The target is a GIY-YIG domain-containing protein from Pseudomonadota.

Target sequence: MPADRTWWLYLIECRGGGIYTGIALDVEKRYQQHVTGKGARYTRMNPPVRLLARRAYPDHRSAAQAERQIKQLAPLEKRQLAIALHNHG

Starting nanobody, numbered sequentially along its chain: EVQLVESGGGLVQPGGSLTLSCAASGSTVSDNIMAWYRQAPGKKRELVAGIFPAGDTFYMDSVKGRFTISRDNAKNSVYLQMNSLRAEDTAVYYCAALGNEDSTSGRYWGQGTLVTVSS

Computed backbone of the complex, before any changes:
């Protein structure tokens, strides 16, 4: 069986109140890329305020599925989910 | 085509327990984020708990430790175990399926089941 690396779903609160959803192997490194404008167009236009939540997944497939599902949420629901995931610590 | 049917609501005293059920047809519960929402009189519908396709769960802070969402793939059903109920939990509870569809037009809801917590 191949050795799967842990993938992380993460949620960033951005200026203007929006929530950016992504996945990464190293959340801190990816977050810093967003902070420095090297992450994504959305987070360049709406700079990160803080990293709200992260959640581990056993592989890329499961993390990517979670990312797609969360991106379908309405803005208010996405914020509620991000808060819930933050409190899941 | 997708149908969600909630059941298990009722009148219960503070501190009591209820189990809500959501039977799904036309969609597979294990393929979607499945969620429970609630709407109290005069308030907006709010997310309560959810379960991801991979089986991991999440909860609103106000219900964490008291409510447990679970799923039975063989029965294509989702459950919400509610313990230590409080008056503020009084609401109509809705089951929802979140798929790859447009969240405003593609989200599927049940009719809801009323939970009243009252002495």
């Amino acid at each position: 069986m191949p050795a799967d690396r842990t993938w992380w779903l993460y949620l960033i609160e951005c200026r203007g109140g929006g929530i950016y959803t992504g996945i990464a192997l190293d959340v801190e490194k990816r977050y810093q890329q967003h902070v420095t404008g090297k992450g994504a167009r959305y987070t360049r236009m709406n700079p990160p305020v803080r990293l709200l939540a992260r959640r581990a997944y056993p592989d890329h497939r499961s993390a990517a599925q979670a990312e797609r599902q969360i991106k379908q949420l309405a803005p208010l629901e996405k914020r509620q989910l991000a808060i819930a995931l933050h409190n899941h610590g | 085509e997708v149908q969600l049917v909630e059941s298990g609501g009722g009148l219960v005293q503070p501190g009591g327990s209820l189990t809500l059920s959501c039977a799904a047809s036309g969609s597979t519960v294990s393929d979607n984020i499945m969620a429970w929402y609630r709407q109290a009189p005069g308030k907006k519908r709010e997310l309560v708990a959810g379960i991801f396709p991979a089986g991991d769960t999440f909860y609103m802070d106000s219900v964490k430790g008291r409510f447990t969402i679970s799923r039975d793939n063989a029965k294509n059903s989702v459950y919400l175990q509610m313990n230590s109920l409080r008056a503020e939990d009084t609401a109509v509870y809705y089951c929802a399926a979140l798929g790859n569809e447009d969240s405003t037009s593609g989200r599927y809801w049940g009719q809801g089941t009323l939970v009243t917590v009252s002495s």

All structures and binding effects described here were predicted by a model, and none was measured.

## Variant 1: positions 58, 103 and 107

Phe58→Tyr/Ser103→Phe/Arg107→Lys came out far behind the starting design in the prediction. The binder's Phe58, in CDR2, had rested on target Leu81, Ala84 and Leu85. In CDR3, Arg107 had formed a salt bridge with target Glu77, while Ser103 had no regular partner. The variant could not be placed reliably. A hydroxyl may suit that nonpolar helical patch poorly, though no substitution was isolated.

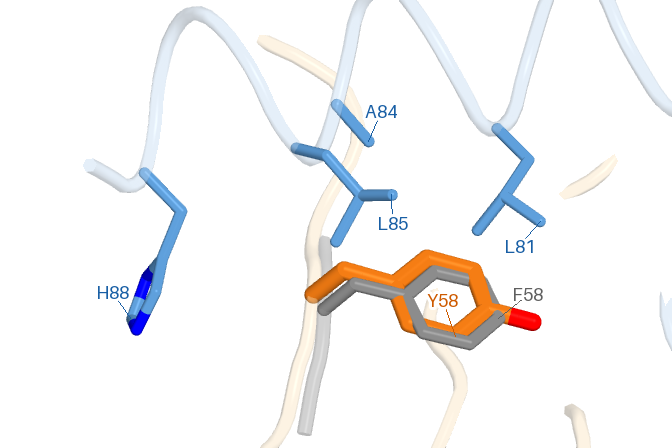
Phe58→Tyr, with the old side chain gray, the new one orange, and target Leu81, Ala84, Leu85 and His88 blue. In every panel, a dashed line is a polar contact in that particular model; the text counts only contacts that most of the models share.

## Variant 2: positions 33 and 107

With Ile33→Asp/Arg107→Pro, the nanobody was less likely to bind, by the model. Its placement was uncertain. Aspartate put a charge where Ile33, in CDR1, had lain against target Gln69, while proline removed the partner of target Glu77 and constrained the backbone. Either could have hurt.

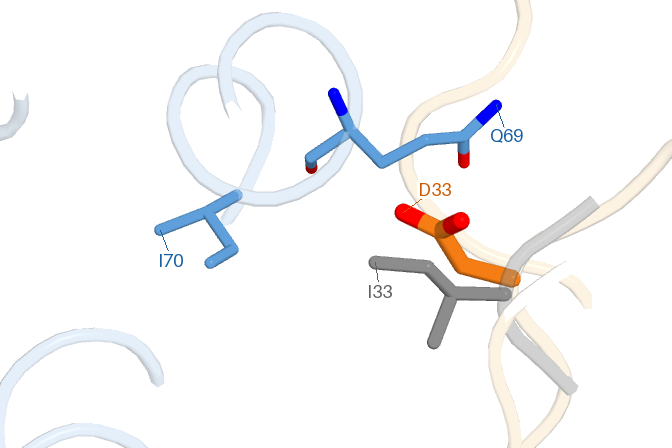
Ile33→Asp, overlaid on the earlier pose, with target Gln69 and Ile70.

## Variant 3: positions 98 and 99

Leu98→Ile/Gly99→Thr left the prediction about level, so the starting design remained the incumbent. Ile98 kept leucine's contact with target Leu73 and added Gln69, while Thr99, like glycine, only grazed the target. Further contacts appeared elsewhere without a net benefit.

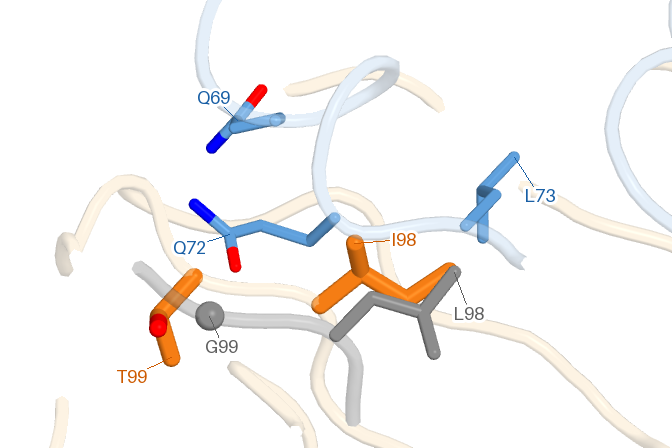
Leu98→Ile/Gly99→Thr with target Gln69, Gln72 and Leu73.

## Variant 4: positions 99, 100 and 107

The prediction put Gly99→Thr/Asn100→Ser/Arg107→Ser behind the incumbent. No dependable complex emerged. Of the replaced residues, only Arg107 had a firm contact, so losing its bridge to target Glu77 was a plausible cause.

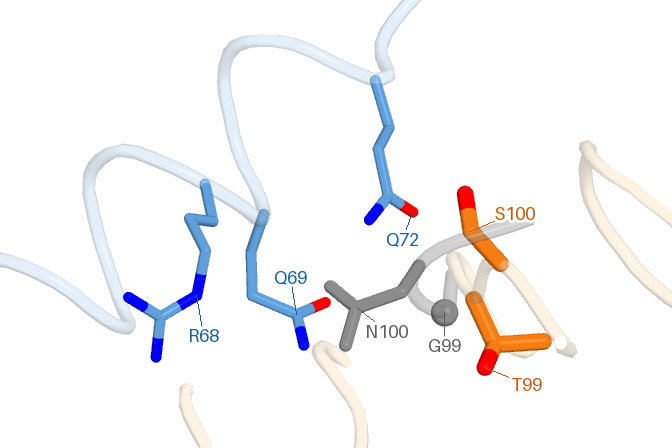
Gly99→Thr/Asn100→Ser, overlaid on the earlier pose, with target Arg68, Gln69 and Gln72.

## Variant 5: positions 99 and 101

Gly99→Ser/Glu101→Met made binding less likely, by the model. The binder's Gly99 had only brushed target Gln69 and Gln72, and Glu101 had no lasting contact. With the new arrangement uncertain, the contacts did not explain the loss.

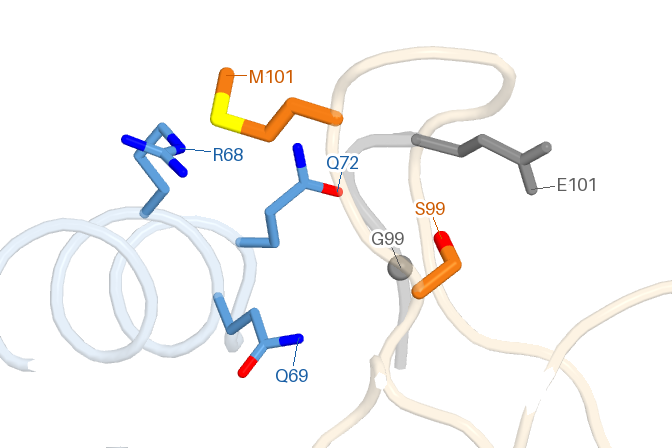
Gly99→Ser/Glu101→Met with target Arg68, Gln69 and Gln72.

## Variant 6: positions 33 and 58

Ile33→His/Phe58→Tyr fell far behind in the prediction. The model found no convincing placement. Both substitutions added polarity to nonpolar contacts, one at target Gln69 and the other around Leu81. A second large loss with Tyr58 strengthened the suspicion against it.

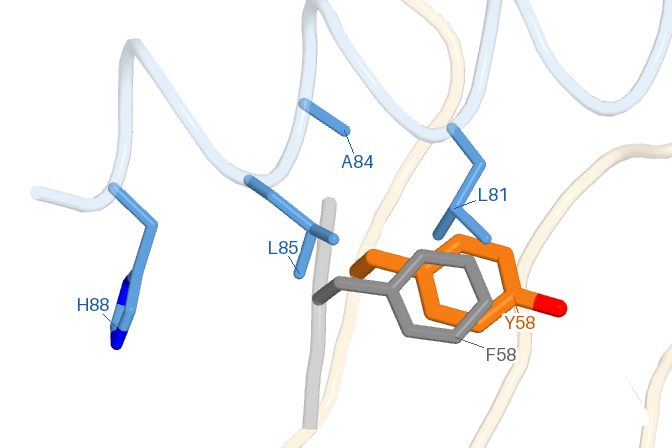
Phe58→Tyr with target Leu81, Ala84, Leu85 and His88.

## Variant 7: positions 33, 99 and 100

Ile33→Leu/Gly99→Thr/Asn100→Ser roughly tied with the incumbent in the prediction and was not kept. Leu33 preserved the contact with target Gln69, and Ser100 joined it. Thr99 made a backbone hydrogen bond to target Gln72. Position 33 thus appeared to accept another aliphatic side chain. The same CDR3 pair had accompanied Arg107→Ser in variant 4, pointing further toward that substitution as the liability there.

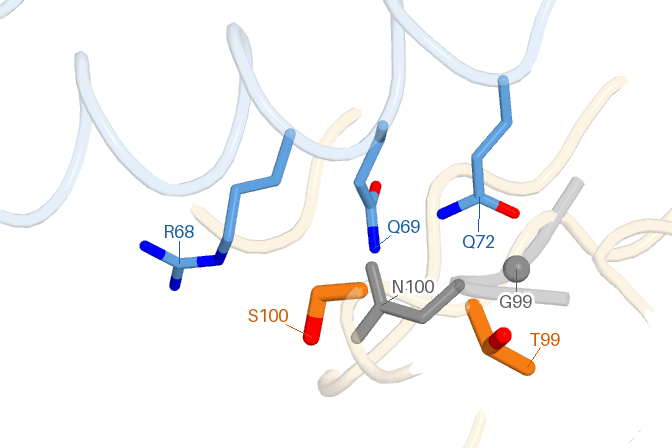
Gly99→Thr/Asn100→Ser with target Arg68, Gln69 and Gln72.

## Variant 8: positions 58 and 100

By the model, Phe58→Met/Asn100→Ser was much less likely to bind. It had no trustworthy pose. Since Ser100 had been tolerated in variant 7, methionine was the likelier cause: although nonpolar, its flexible chain may not replace a flat ring against target Leu81, Ala84 and Leu85.

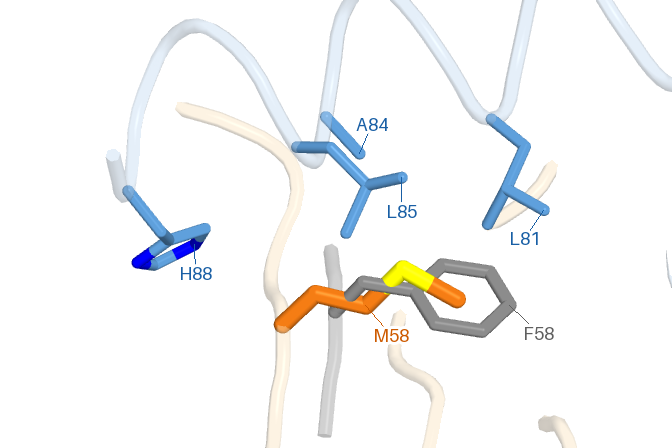
Phe58→Met with target Leu81, Ala84, Leu85 and His88.

## Variant 9: positions 33 and 100

Ile33→Thr/Asn100→Thr finished far behind in the prediction. Its position on the target was unresolved. Threonine retains isoleucine's branching but offers target Gln69 less nonpolar surface, which may have mattered. Asn100 had lacked a stable contact, though its replacement could also have contributed.

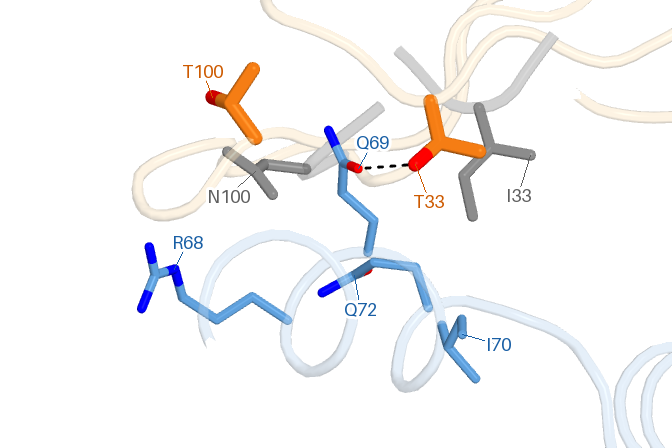
Ile33→Thr/Asn100→Thr with target Arg68, Gln69, Ile70 and Gln72.

## Variant 10: positions 33 and 56

Ile33→His/Asp56→Trp lowered the modelled likelihood of binding. The binder's Asp56 had formed a salt bridge with target Arg55 and a hydrogen bond with Tyr57, both strand residues. Bulky, neutral tryptophan could not supply that bridge, but the complex was uncertain and His33 was also suspect.

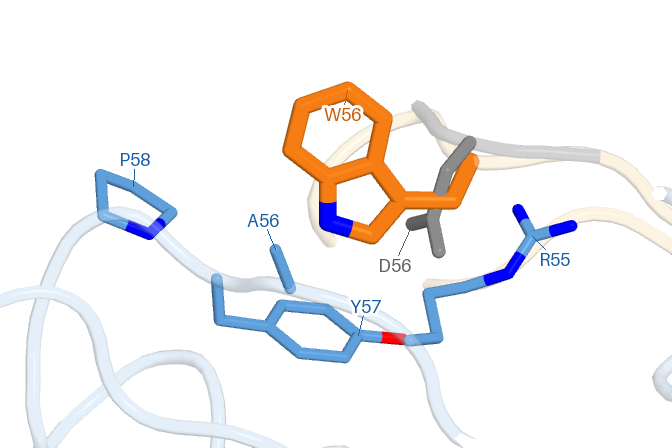
Asp56→Trp, overlaid on the earlier pose, with target Arg55, Ala56, Tyr57 and Pro58.

## Variant 11: positions 33 and 99

Ile33→Phe/Gly99→Ala came out behind in the prediction. Both substitutions added bulk near target Gln69. Phenylalanine may have had the wrong shape there, although without a reliable structure this remained an inference.

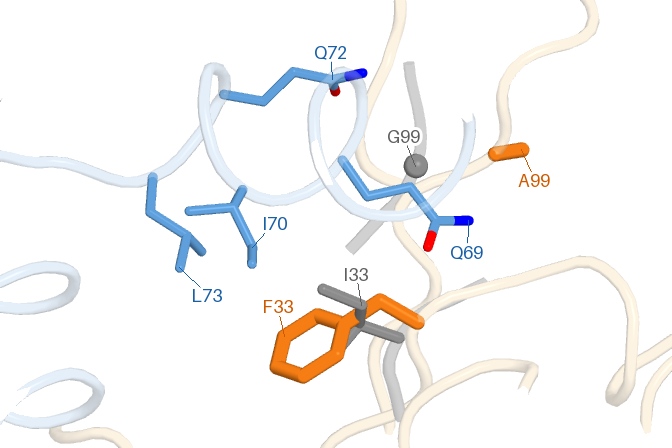
Ile33→Phe/Gly99→Ala with target Gln69, Ile70, Gln72 and Leu73.

## Variant 12: positions 32 and 107

Asn32→Tyr/Arg107→Asn came out ahead in the prediction and became the incumbent. Residue 32 only skimmed target Gln69, before and after. The nanobody shifted: residue 107 exchanged its bridge to target Glu77 for contact with Gln72, and framework Leu47 moved from target Gln80 to Glu77. The binder's Ile33 and Phe52 also reached target Ile70 and Arg55, respectively. The salt bridge was therefore dispensable, perhaps because the new seating compensated in a way the earlier variants at 107 had not.

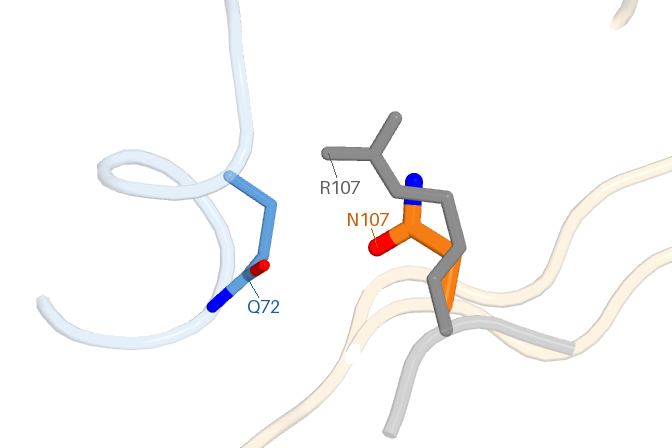
Arg107→Asn with target Gln72, the old binder overlaid on the new pose.

## Variant 13: positions 31 and 52

Asp31→Gln/Phe52→Leu was more likely to bind, by the model, and was carried forward. Residue 31 kept its backbone hydrogen bond to target Gln69. Phe52 had touched target Arg55, Leu81 and Leu85, whereas Leu52 touched only Leu81. However, the binder's Phe58 gained target Gln80, and its Leu98 gained target Gln72. The smaller side chain may have let other residues settle closer.

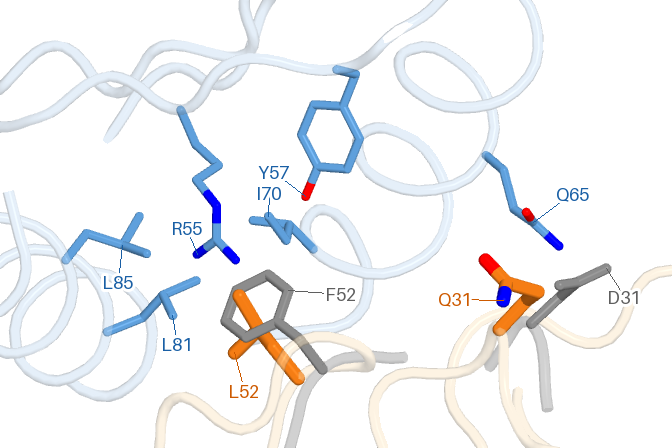
Asp31→Gln/Phe52→Leu with target Arg55, Tyr57, Gln65, Ile70, Leu81 and Leu85.

## Variant 14: positions 31 and 54

The model placed Gln31→Asp/Ala54→Pro behind the incumbent. Asp31 added a backbone hydrogen bond to target Gln65. Pro54 lay against target Arg55 and Tyr57, where alanine had scarcely reached Arg55, while framework Met60 lost target Leu76. These changes, mostly gains, did not explain the result.

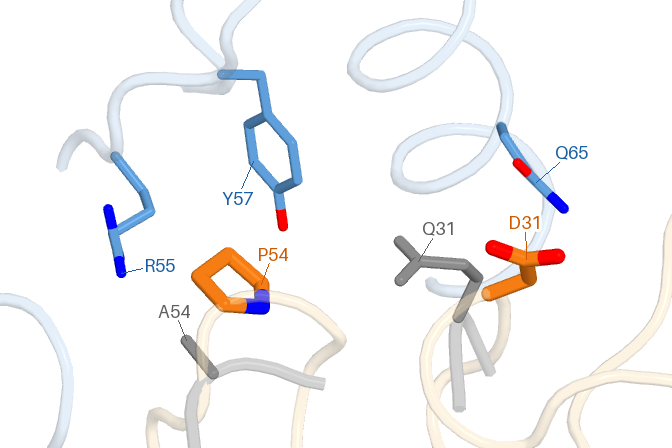
Gln31→Asp/Ala54→Pro with target Arg55, Tyr57 and Gln65.

## Variant 15: positions 56 and 59

After Asp56→Glu/Tyr59→Glu, the nanobody was less likely to bind, by the model. Glu56 kept the bridge to target Arg55 and reached His88, while residue 59 stayed marginal to target Gln80. The binder's Phe58 and Leu98 lost target Leu73 and Gln72, respectively. The longer acid at 56 may have disturbed the fit, though it was not tested alone.

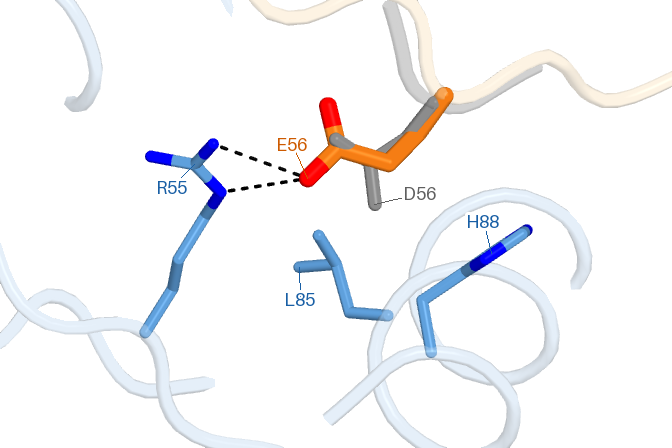
Asp56→Glu with target Arg55, Leu85 and His88.

## Variant 16: positions 98 and 100

Leu98→Ile/Asn100→Ser moved ahead in the prediction and became the incumbent. Ile98 gave up target Leu73 but kept Gln72 and made a backbone hydrogen bond to Gln69. Ser100 settled against target Gln65 and Gln69, where asparagine had no consistent contact, and framework Tyr37 hydrogen-bonded to target Glu77. A small residue at 100 may have helped CDR3 approach the helix. Both substitutions had appeared in earlier ties, so their value seemed to depend on their pairing or on the shifted pose.

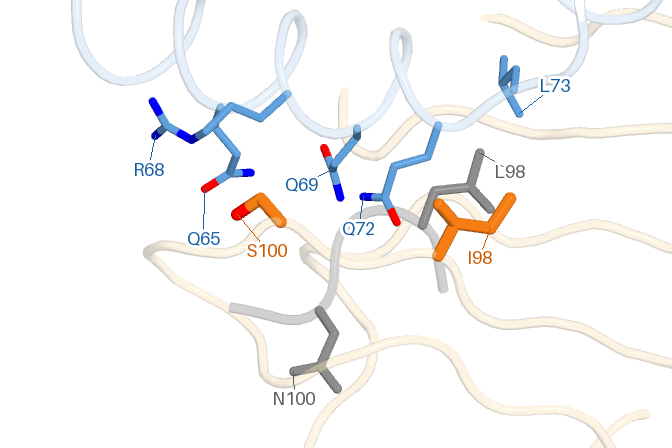
Leu98→Ile/Asn100→Ser with target Gln65, Arg68, Gln69, Gln72 and Leu73.

## Variant 17: positions 28, 31 and 102

Thr28→Ser/Gln31→Asp/Asp102→Tyr was about as likely to bind as the incumbent, by the model, and was not retained. Residue 28 still had no regular partner, Asp31 maintained hydrogen bonds to target Gln65 and Gln69, and Tyr102 newly met target Arg68. That aromatic contact brought no evident advantage in this combination.

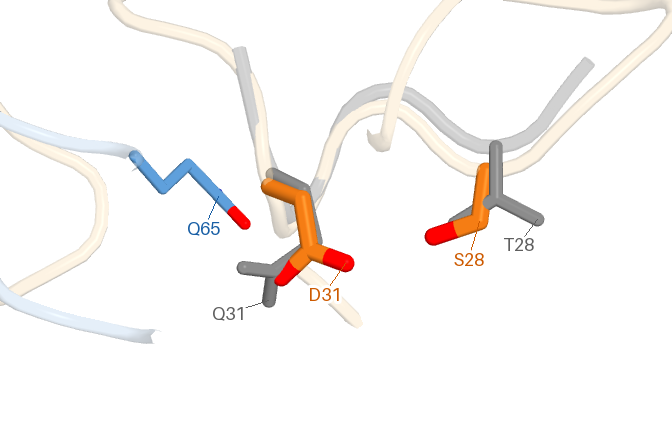
Thr28→Ser/Gln31→Asp with target Gln65.

## Variant 18: positions 31, 33 and 59

Gln31→Asp/Ile33→Leu/Tyr59→Asp came out ahead in the prediction and was kept. Asp31 and Leu33 held target Gln69 but released Gln65 and Ile70, respectively, and residue 59 still only grazed target Gln80. The gains lay elsewhere: the binder's Pro53 met target Gln69, its Met60 met target Glu77, and its Asp61 hydrogen-bonded to target Gln80, although its Tyr37 lost Glu77. This suggested an indirect improvement in fit that could not be assigned to one substitution.

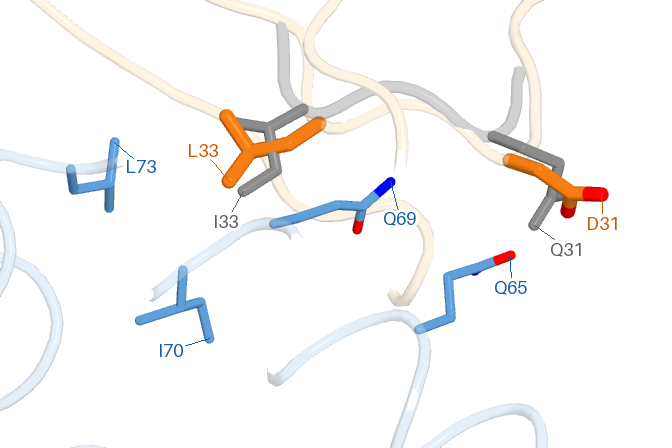
Gln31→Asp/Ile33→Leu with target Gln65, Gln69, Ile70 and Leu73.

## The resulting design

Variant 18 was the best overall, far ahead of the start in the prediction and with a confidently modelled interface. It carried Asn32→Tyr/Ile33→Leu/Phe52→Leu/Tyr59→Asp/Leu98→Ile/Asn100→Ser/Arg107→Asn, with position 31 back at aspartate.

Final sequence: EVQLVESGGGLVQPGGSLTLSCAASGSTVSDYLMAWYRQAPGKKRELVAGILPAGDTFDMDSVKGRFTISRDNAKNSVYLQMNSLRAEDTAVYYCAAIGSEDSTSGNYWGQGTLVTVSS

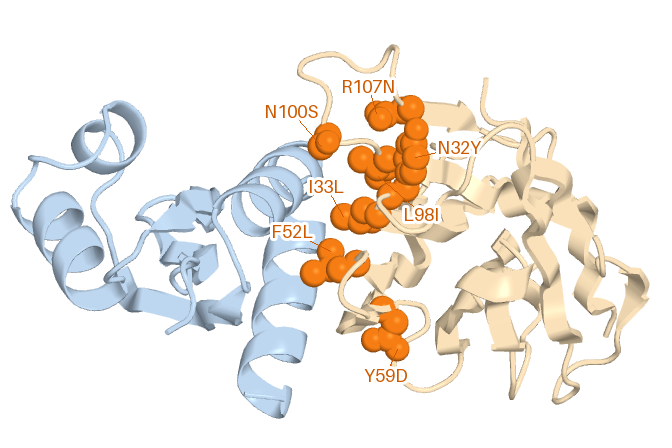
The final complex, with the target pale blue, the binder pale orange, and side chains differing from the start as orange spheres.

## What this target wants

In CDR2, the predictions favored Phe58 against target Gln80 and Leu81, an aliphatic Leu52 against target Ile70 and Leu81, and the short acid Asp56 paired with target Arg55. The framework extended this surface, with nonpolar Leu47 and Met60 at target Glu77, and Asp61 and Lys64 hydrogen-bonded to target Gln80.

Along the target helix from Gln65 to Gln72, they favored leucine or isoleucine at binder position 33, an aliphatic Ile98, a small Ser100, and a neutral, polar Asn107 bonded to target Gln72. Binder residues 31 and 98 to 100 made backbone hydrogen bonds here, so loop placement probably mattered alongside side-chain identity.

The predictions disfavored variants with tyrosine or methionine at binder position 58, polar or aromatic residues at 33, tryptophan or glutamate at 56, proline at 54, and lysine, proline or serine at 107. Each came with other substitutions, so these cautions are inferences. The best supported was to keep Phe58, since every variant that replaced it fell far behind in the prediction.